Nanobody design against a Xanthomonadaceae RelE/ParE family toxin (type II toxin-antitoxin system)

Target sequence: MTALEFHPEALAEFESAVRHYEQQQTGLGGRFATAVEAAITSVLDAPLTWPILERDVRRRLTRVFPYAILYSVESETILVLAIMHCHQKPGYWLSRAGA

Starting nanobody, numbered sequentially: QVQLVESGGGLVQAGGSLRLSCAASGYTVEDLRNGWYRQAPGKERELVAGILSSVDITYYADSVKGRFTISRDNAKNTVYLQMNSLKPEDTAVYYCAAIVSGTRFRLYWGQGTQVTVSS

In silico complex, binder last:
């Protein structure tokens, strides 16, 4: 079974976004969290299906929300590098990839 | 050593209730995220409910909102899923999962507990 891991900064991005949406509207943080969960589940089900963004990093878009799951597949581990707002600077997450 | 053990599954009539428990060891349930997932035969594993302790938010799949409640008991290091108004479509293996801190945050799964809802 392929292990799933998260870079600490990816989890921090997730928490910050959940908090942001919940402050906008009660229940919206939960809807965002559900959308991220669905995207992560689809990555777990078929990790090599989603488009390569660059090098060994792939991108899976969330539904409805302007966020993407950036991840790499290493041997027996999927590493989530970012839960990225689509308007962020390209490549801000590159230092998380261990290069 | 991280371990998650689910209990409380079984056979129940439609309209009935069950409470699932997930006893955790090797971490505290105050960690960043705990959740319940389910997988029916021939279907993908799907989120049922999640709890994100750091922001004090619980969230649910649309199909279970208003019927299921996730909660935790920090003293018992246990996460619960209260399932009310059960329907045959809720029939699945239910899995507890947690993201546990280390150098990287790793997702751990329990072995699952069967819930069968009869008509």
């Amino acid at each position: 079974m392929t292990a799933l891991e998260f870079h600490p900064e990816a989890l921090a991005e997730f928490e910050s976004a959940v908090r942001h949406y919940e402050q906008q509207q009660t229940g919206l943080g939960g809807r965002f969290a559900t959308a991220v969960e669905a995207a992560i589940t689809s990555v777990l089900d078929a990790p090599l299906t989603w488009p390569i963004l660059e090098r060994d990093v792939r991108r899976r878009l969330t539904r409805v929300f302007p966020y993407a799951i950036l991840y790499s597949v290493e041997s027996e581990t999927i590493l989530v590098l970012a839960i990225m707002h689509c308007h962020q600077k390209p490549g801000y997450w590159l230092s998380r990839a261990g290069a | 050593q991280v371990q998650l053990v689910e209990s409380g599954g079984g056979l129940v009539q439609a309209g009935g209730s069950l409470r699932l428990s997930c006893a955790a060891s090797g971490y505290t349930v105050e960690d960043l995220r705990n959740g319940w997932y389910r997988q029916a035969p021939g279907k993908e594993r799907e989120l049922v409910a999640g709890i994100l302790s750091s922001v004090d938010i619980t969230y649910y799949a649309d199909s279970v909102k208003g019927r299921f409640t996730i909660s935790r008991d920090n003293a018992k290091n246990t996460v619960y899923l209260q399932m009310n108004s059960l329907k045959p479509e809720d029939t699945a293996v239910y899995y507890c999962a947690a993201i546990v801190s280390g150098t990287r945050f790793r997702l751990y799964w329990g072995q699952g507990t069967q819930v069968t809802v009869s008509s």

All structures and binding effects here are computed predictions, not measurements.

Step 1. The starting design, as the current lead, receives R to G at position 33, S to H at 54 and F to L at 105. Predicted affinity falls sharply, and the edits are dropped. In CDR1, glycine forfeits R33's salt bridge with target E37, a likely cost. H54 keeps the hydrogen bond to target E15, and L105 keeps the backbone hydrogen bond to target F6.

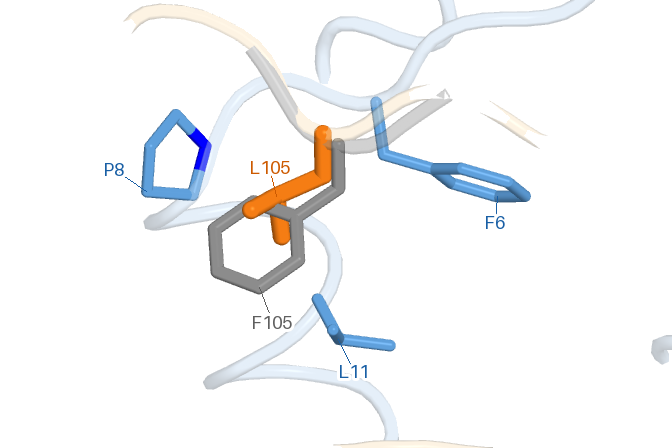
F to L at position 105 beside target F6, P8 and L11, with the old side chain gray, the new one orange and target residues blue. Only one of the repeated predictions is pictured each time, with dashes for its possible hydrogen bonds; a bond that most other predictions lack is treated as absent in the text.

Step 2. With S to A at position 54 and Y to S at 59, both in CDR2, the modelled interaction gets much weaker, so the lead stands. Y59 lies against target G30, A33 and E37; serine still hydrogen-bonds to E37 but packs only on G30, suggesting that the ring's bulk matters. A54 trades the bond to target E15 for a backbone bond to R19.

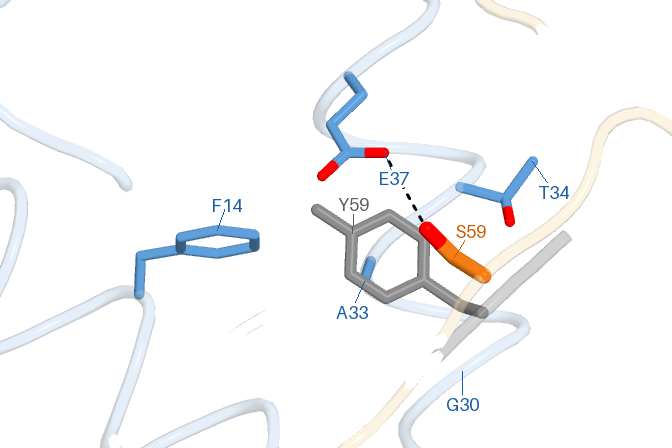
Y to S at position 59, with target F14, G30, A33, T34 and E37.

Step 3. The edits are S to V at position 54, I to L at 57 and R to Q at 106. Predicted affinity falls, and none is kept. V54 touches target E15 without hydrogen-bonding, and CDR3's neutral Q106 cannot retain the salt bridge to target E5. These losses probably outweigh L57's added contact with target G29.

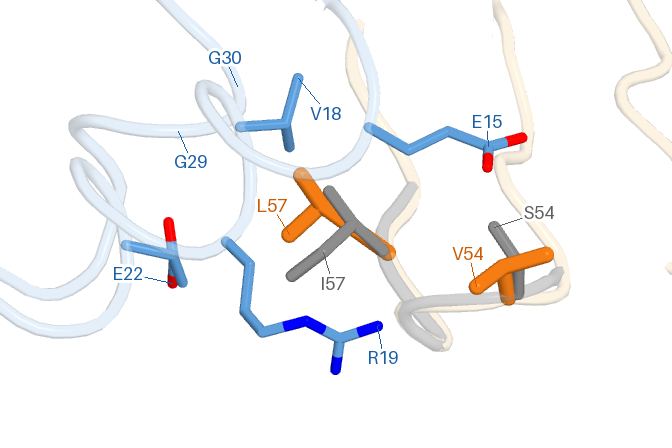
I to L at position 57 and S to V at 54, near target E15, V18, E22 and G29.

Step 4. Combining L to N at position 32, L to V at 52 and T to M at 103 weakens the modelled interaction, leaving the lead unchanged. The shorter V52 contacts target F14 and E15 but loses V18, which may loosen the hydrophobic packing. Positions 32 and 103 have little target contact before or after. Binder R33 switches its salt bridge from target E37 to E15.

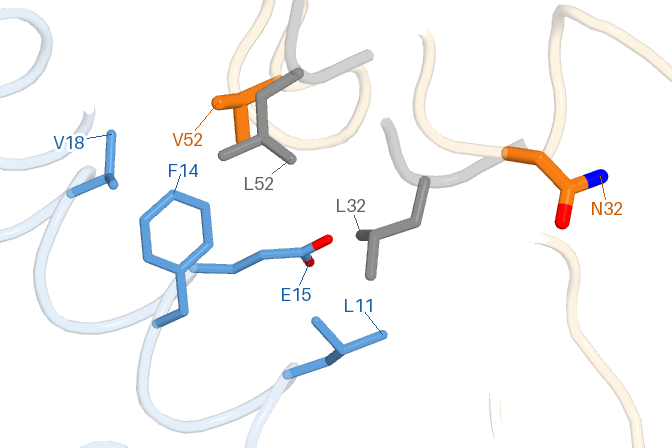
L to V at position 52 and L to N at 32, with target L11, F14, E15 and V18.

Step 5. CDR3 receives F to Y at position 105 and L to R at 107. Predicted affinity rises, and this becomes the current lead. Both residues keep their backbone hydrogen bonds to target strand residues F6 and L4, and Y105 still rests on target P8 and L11. R107 adds a salt bridge to target E37 while binder R33 moves from E37 to E15. Pairing both acids with arginines plausibly explains the gain, though neither edit is tested alone.

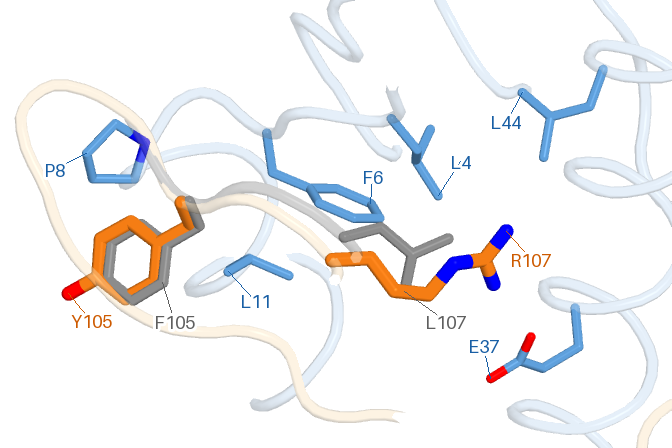
F to Y at position 105 and L to R at 107, among target L4, F6, P8, L11 and E37.

Step 6. After R to W at position 33 and Y to K at 59, the modelled interaction is far weaker, and both are discarded. W33 makes no steady contact, giving up target L11 and the E15 salt bridge. K59 touches only target T34, whereas tyrosine covers G30 and A33 and hydrogen-bonds to E37. Either loss could be responsible.

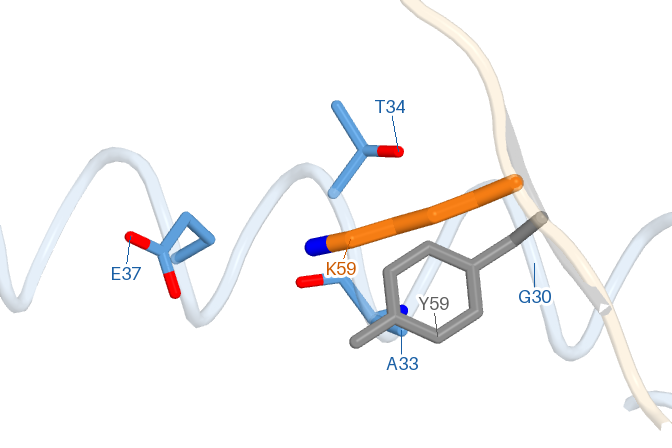
Y to K at position 59, beside target G30, A33, T34 and E37.

Step 7. This step makes I to L at position 99, S to A at 101 and R to F at 104, all in CDR3. The modelled interaction gets stronger, and the variant takes over as the current lead. F104 gives up salt bridges to target E5 and E74 but adds F6 and H7 to its packing on E5 and L79, so a broad ring may suit this surface better than a charge. L99 stays on target F6 and L11, and position 101 still has no steady contact.

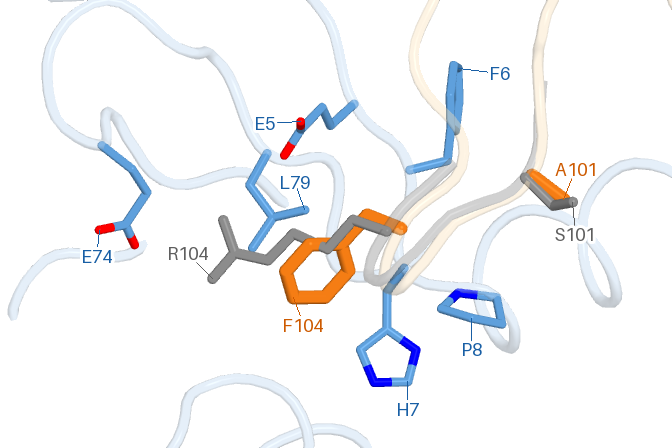
R to F at position 104 and S to A at 101, with target E5, F6, H7, E74 and L79.

Step 8. With E to S at position 30, T to A at 58 and T to R at 103, predicted affinity is essentially unchanged, and the lead stays. Positions 30 and 58 make no steady contact in either form. R103 reaches the backbone of target A99 with a hydrogen bond, but the combination shows no net benefit.

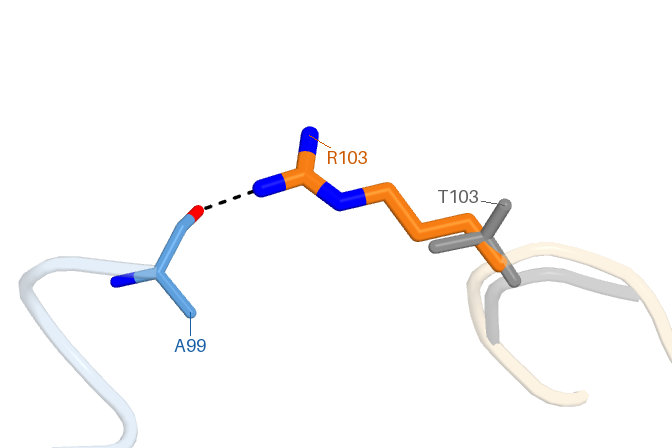
T to R at position 103, with target A99.

Step 9. The edits V to I at position 55, F to G at 104 and R to L at 107 lower predicted affinity and are set aside. G104 replaces the ring's packing with a backbone hydrogen bond to target E5. L107 loses the salt bridge to target E37, and I55 loses contact with target R19. Each could contribute.

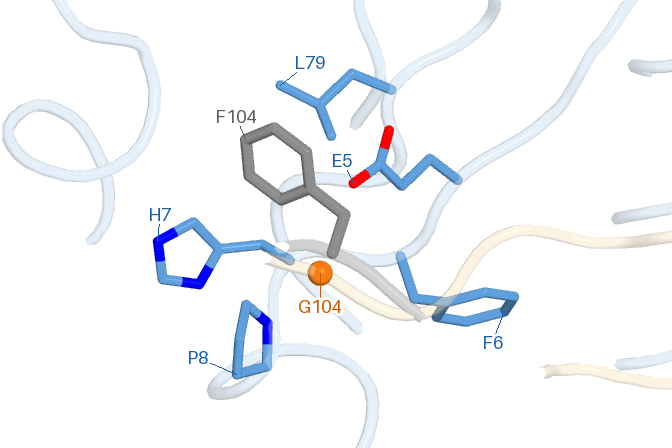
F to G at position 104, against target E5, F6, H7, P8 and L79.

Step 10. Making R to F at position 33, S to N at 54 and Y to D at 59 leaves the modelled interaction much weaker, and the lead holds. No reliable binding arrangement emerges, so the new contacts are unknown. Removing the arginine paired with target E15 and putting an acid near target E37 are both plausible costs.

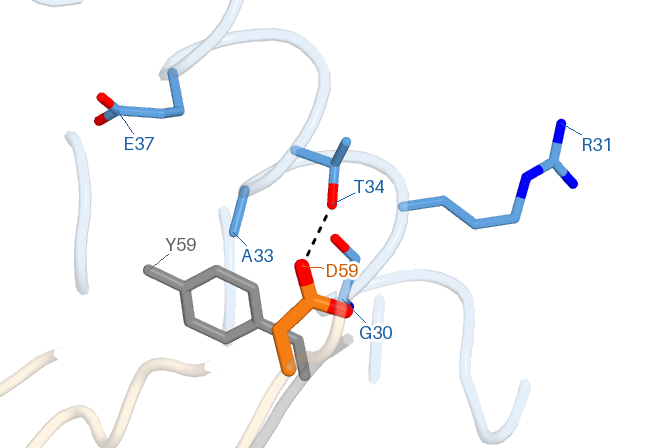
Y to D at position 59, with target G30, R31, A33, T34 and E37.

Step 11. Next come V to I at position 55, T to A at 58 and R to L at 107. Predicted affinity falls, so they are not retained. I55 keeps valine's contacts with target E15, V18 and R19, and position 58 has no steady contact. L107 preserves the backbone bond to target L4, leaving the lost E37 salt bridge as the likeliest cause.

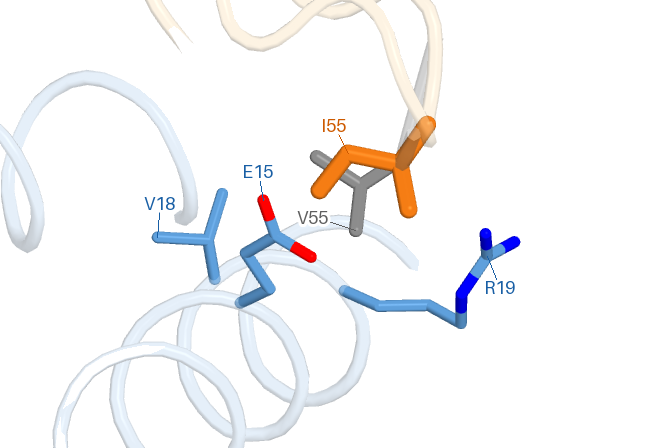
V to I at position 55, beside target E15, V18 and R19.

Step 12. With L to N at position 32, S to G at 53 and T to R at 103, the modelled interaction gets stronger, giving a new current lead. The contacts do not readily explain this: N32 has no steady partner, G53 only grazes target E15, and R103 only brushes target P8. Nearby, binder L52 shifts from target F14 to E15, and binder S54 loses its bond to E15. Glycine may let CDR2 settle differently, but it is not tested alone.

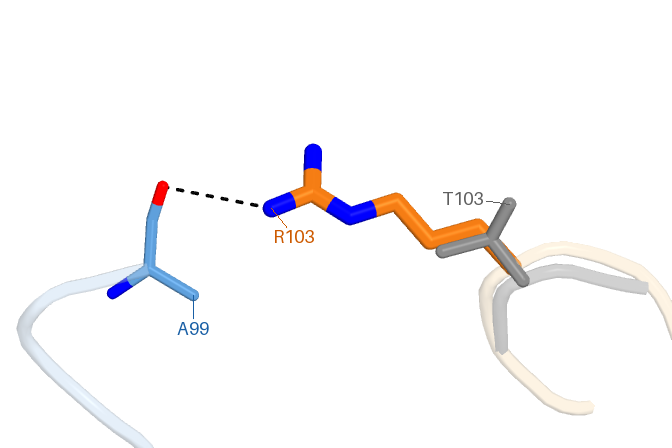
T to R at position 103, shown with target A99.

Step 13. The lead receives N to Y at position 32, G to S at 53 and F to G at 104. Predicted affinity falls, and the variant is dropped. S53 gains hydrogen bonds to target E15, while Y32 makes no steady contact. G104 hardly reaches the target, so losing the ring's packing on E5, F6, H7 and L79 is a likely cost.

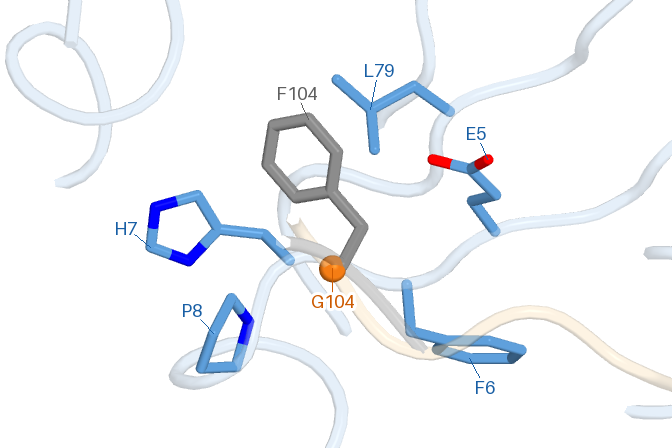
F to G at position 104, with target E5, F6, H7, P8 and L79.

Step 14. Together, L to H at position 52, F to S at 104 and R to W at 107 greatly weaken the modelled interaction and are not kept. H52 loses leucine's packing on target E15 and V18, and S104 contacts only target E5. W107 lies against target L4, F6 and E37 but cannot form a salt bridge. The binder also shifts on the target, making causes hard to separate.

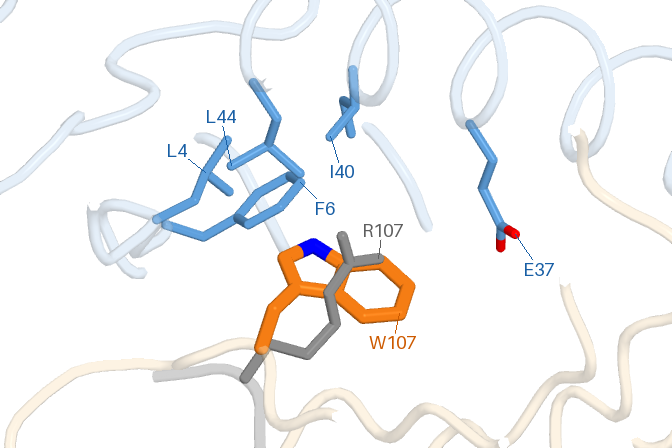
R to W at position 107, among target L4, F6, E37, I40 and L44.

Step 15. Under Y to T at position 59 and R to I at 106, predicted affinity falls steeply, and the lead remains. Y59 now spans target F14, V18, G30 and A33, of which threonine reaches only G30. I106 touches target E5 but loses the salt bridge. Both losses probably matter.

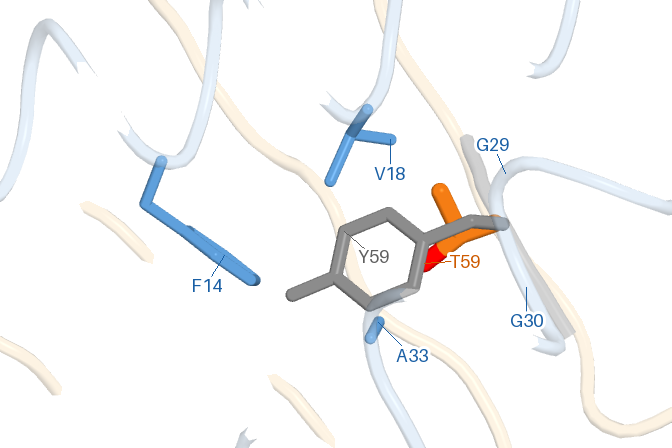
Y to T at position 59, beside target F14, V18, G29, G30 and A33.

Step 16. The edits are Y to T at position 59, F to E at 104 and Y to V at 105. The modelled interaction gets far weaker, and they are discarded. The variant has no dependable docked position from which to read contacts. It removes three interface rings and puts an acid near target E5, any of which could hurt.

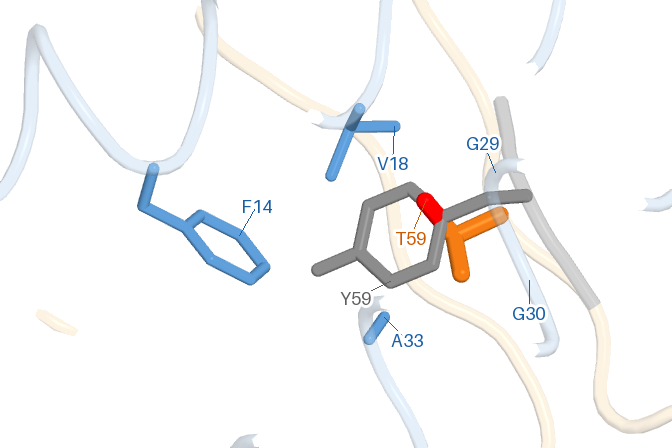
Y to T at position 59, with the variant laid onto the earlier design's pose, near target F14, V18, G30 and A33.

The best design comes from step 12 and carries the edits of steps 5, 7 and 12. Its interface is confidently modelled, and its predicted affinity is far above that of the start.

Final sequence: QVQLVESGGGLVQAGGSLRLSCAASGYTVEDNRNGWYRQAPGKERELVAGILGSVDITYYADSVKGRFTISRDNAKNTVYLQMNSLKPEDTAVYYCAALVAGRFYRRYWGQGTQVTVSS

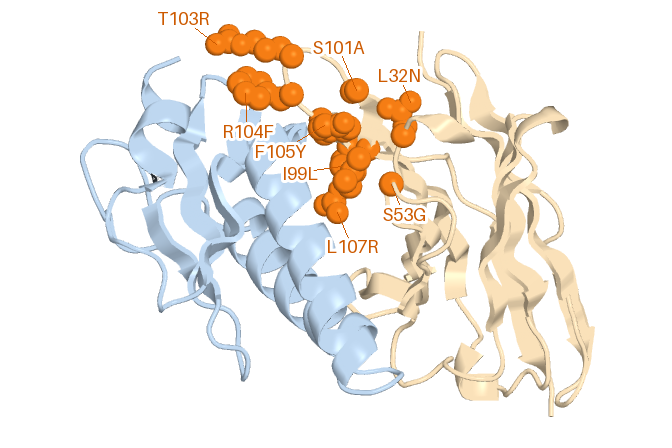
The whole final complex, with the target pale blue, the binder pale orange and side chains that differ from the start as orange spheres.

Because edits are always made in groups, the preferences at single positions are inferences. The predictions favor a CDR3 whose backbone pairs with target L4 and F6 through positions 107 and 105. They favor phenylalanine at 104 across target E5, F6, H7 and L79, tyrosine at 105 on target P8 and L11, and an aliphatic residue at 99 on target F6 and L11. Against the target's helices, they favor tyrosine at 59 over F14, V18, G30 and A33, and leucine at 52 on V18.

Charge pairing completes the modelled interface: binder R33 meets target E15, R106 meets E5 and R107 meets E37, while the unedited framework D62 pairs with target R31. The predictions argue against neutralizing those three arginines, shortening or replacing L52, or exchanging the rings at 59 and 104 for small or acidic side chains.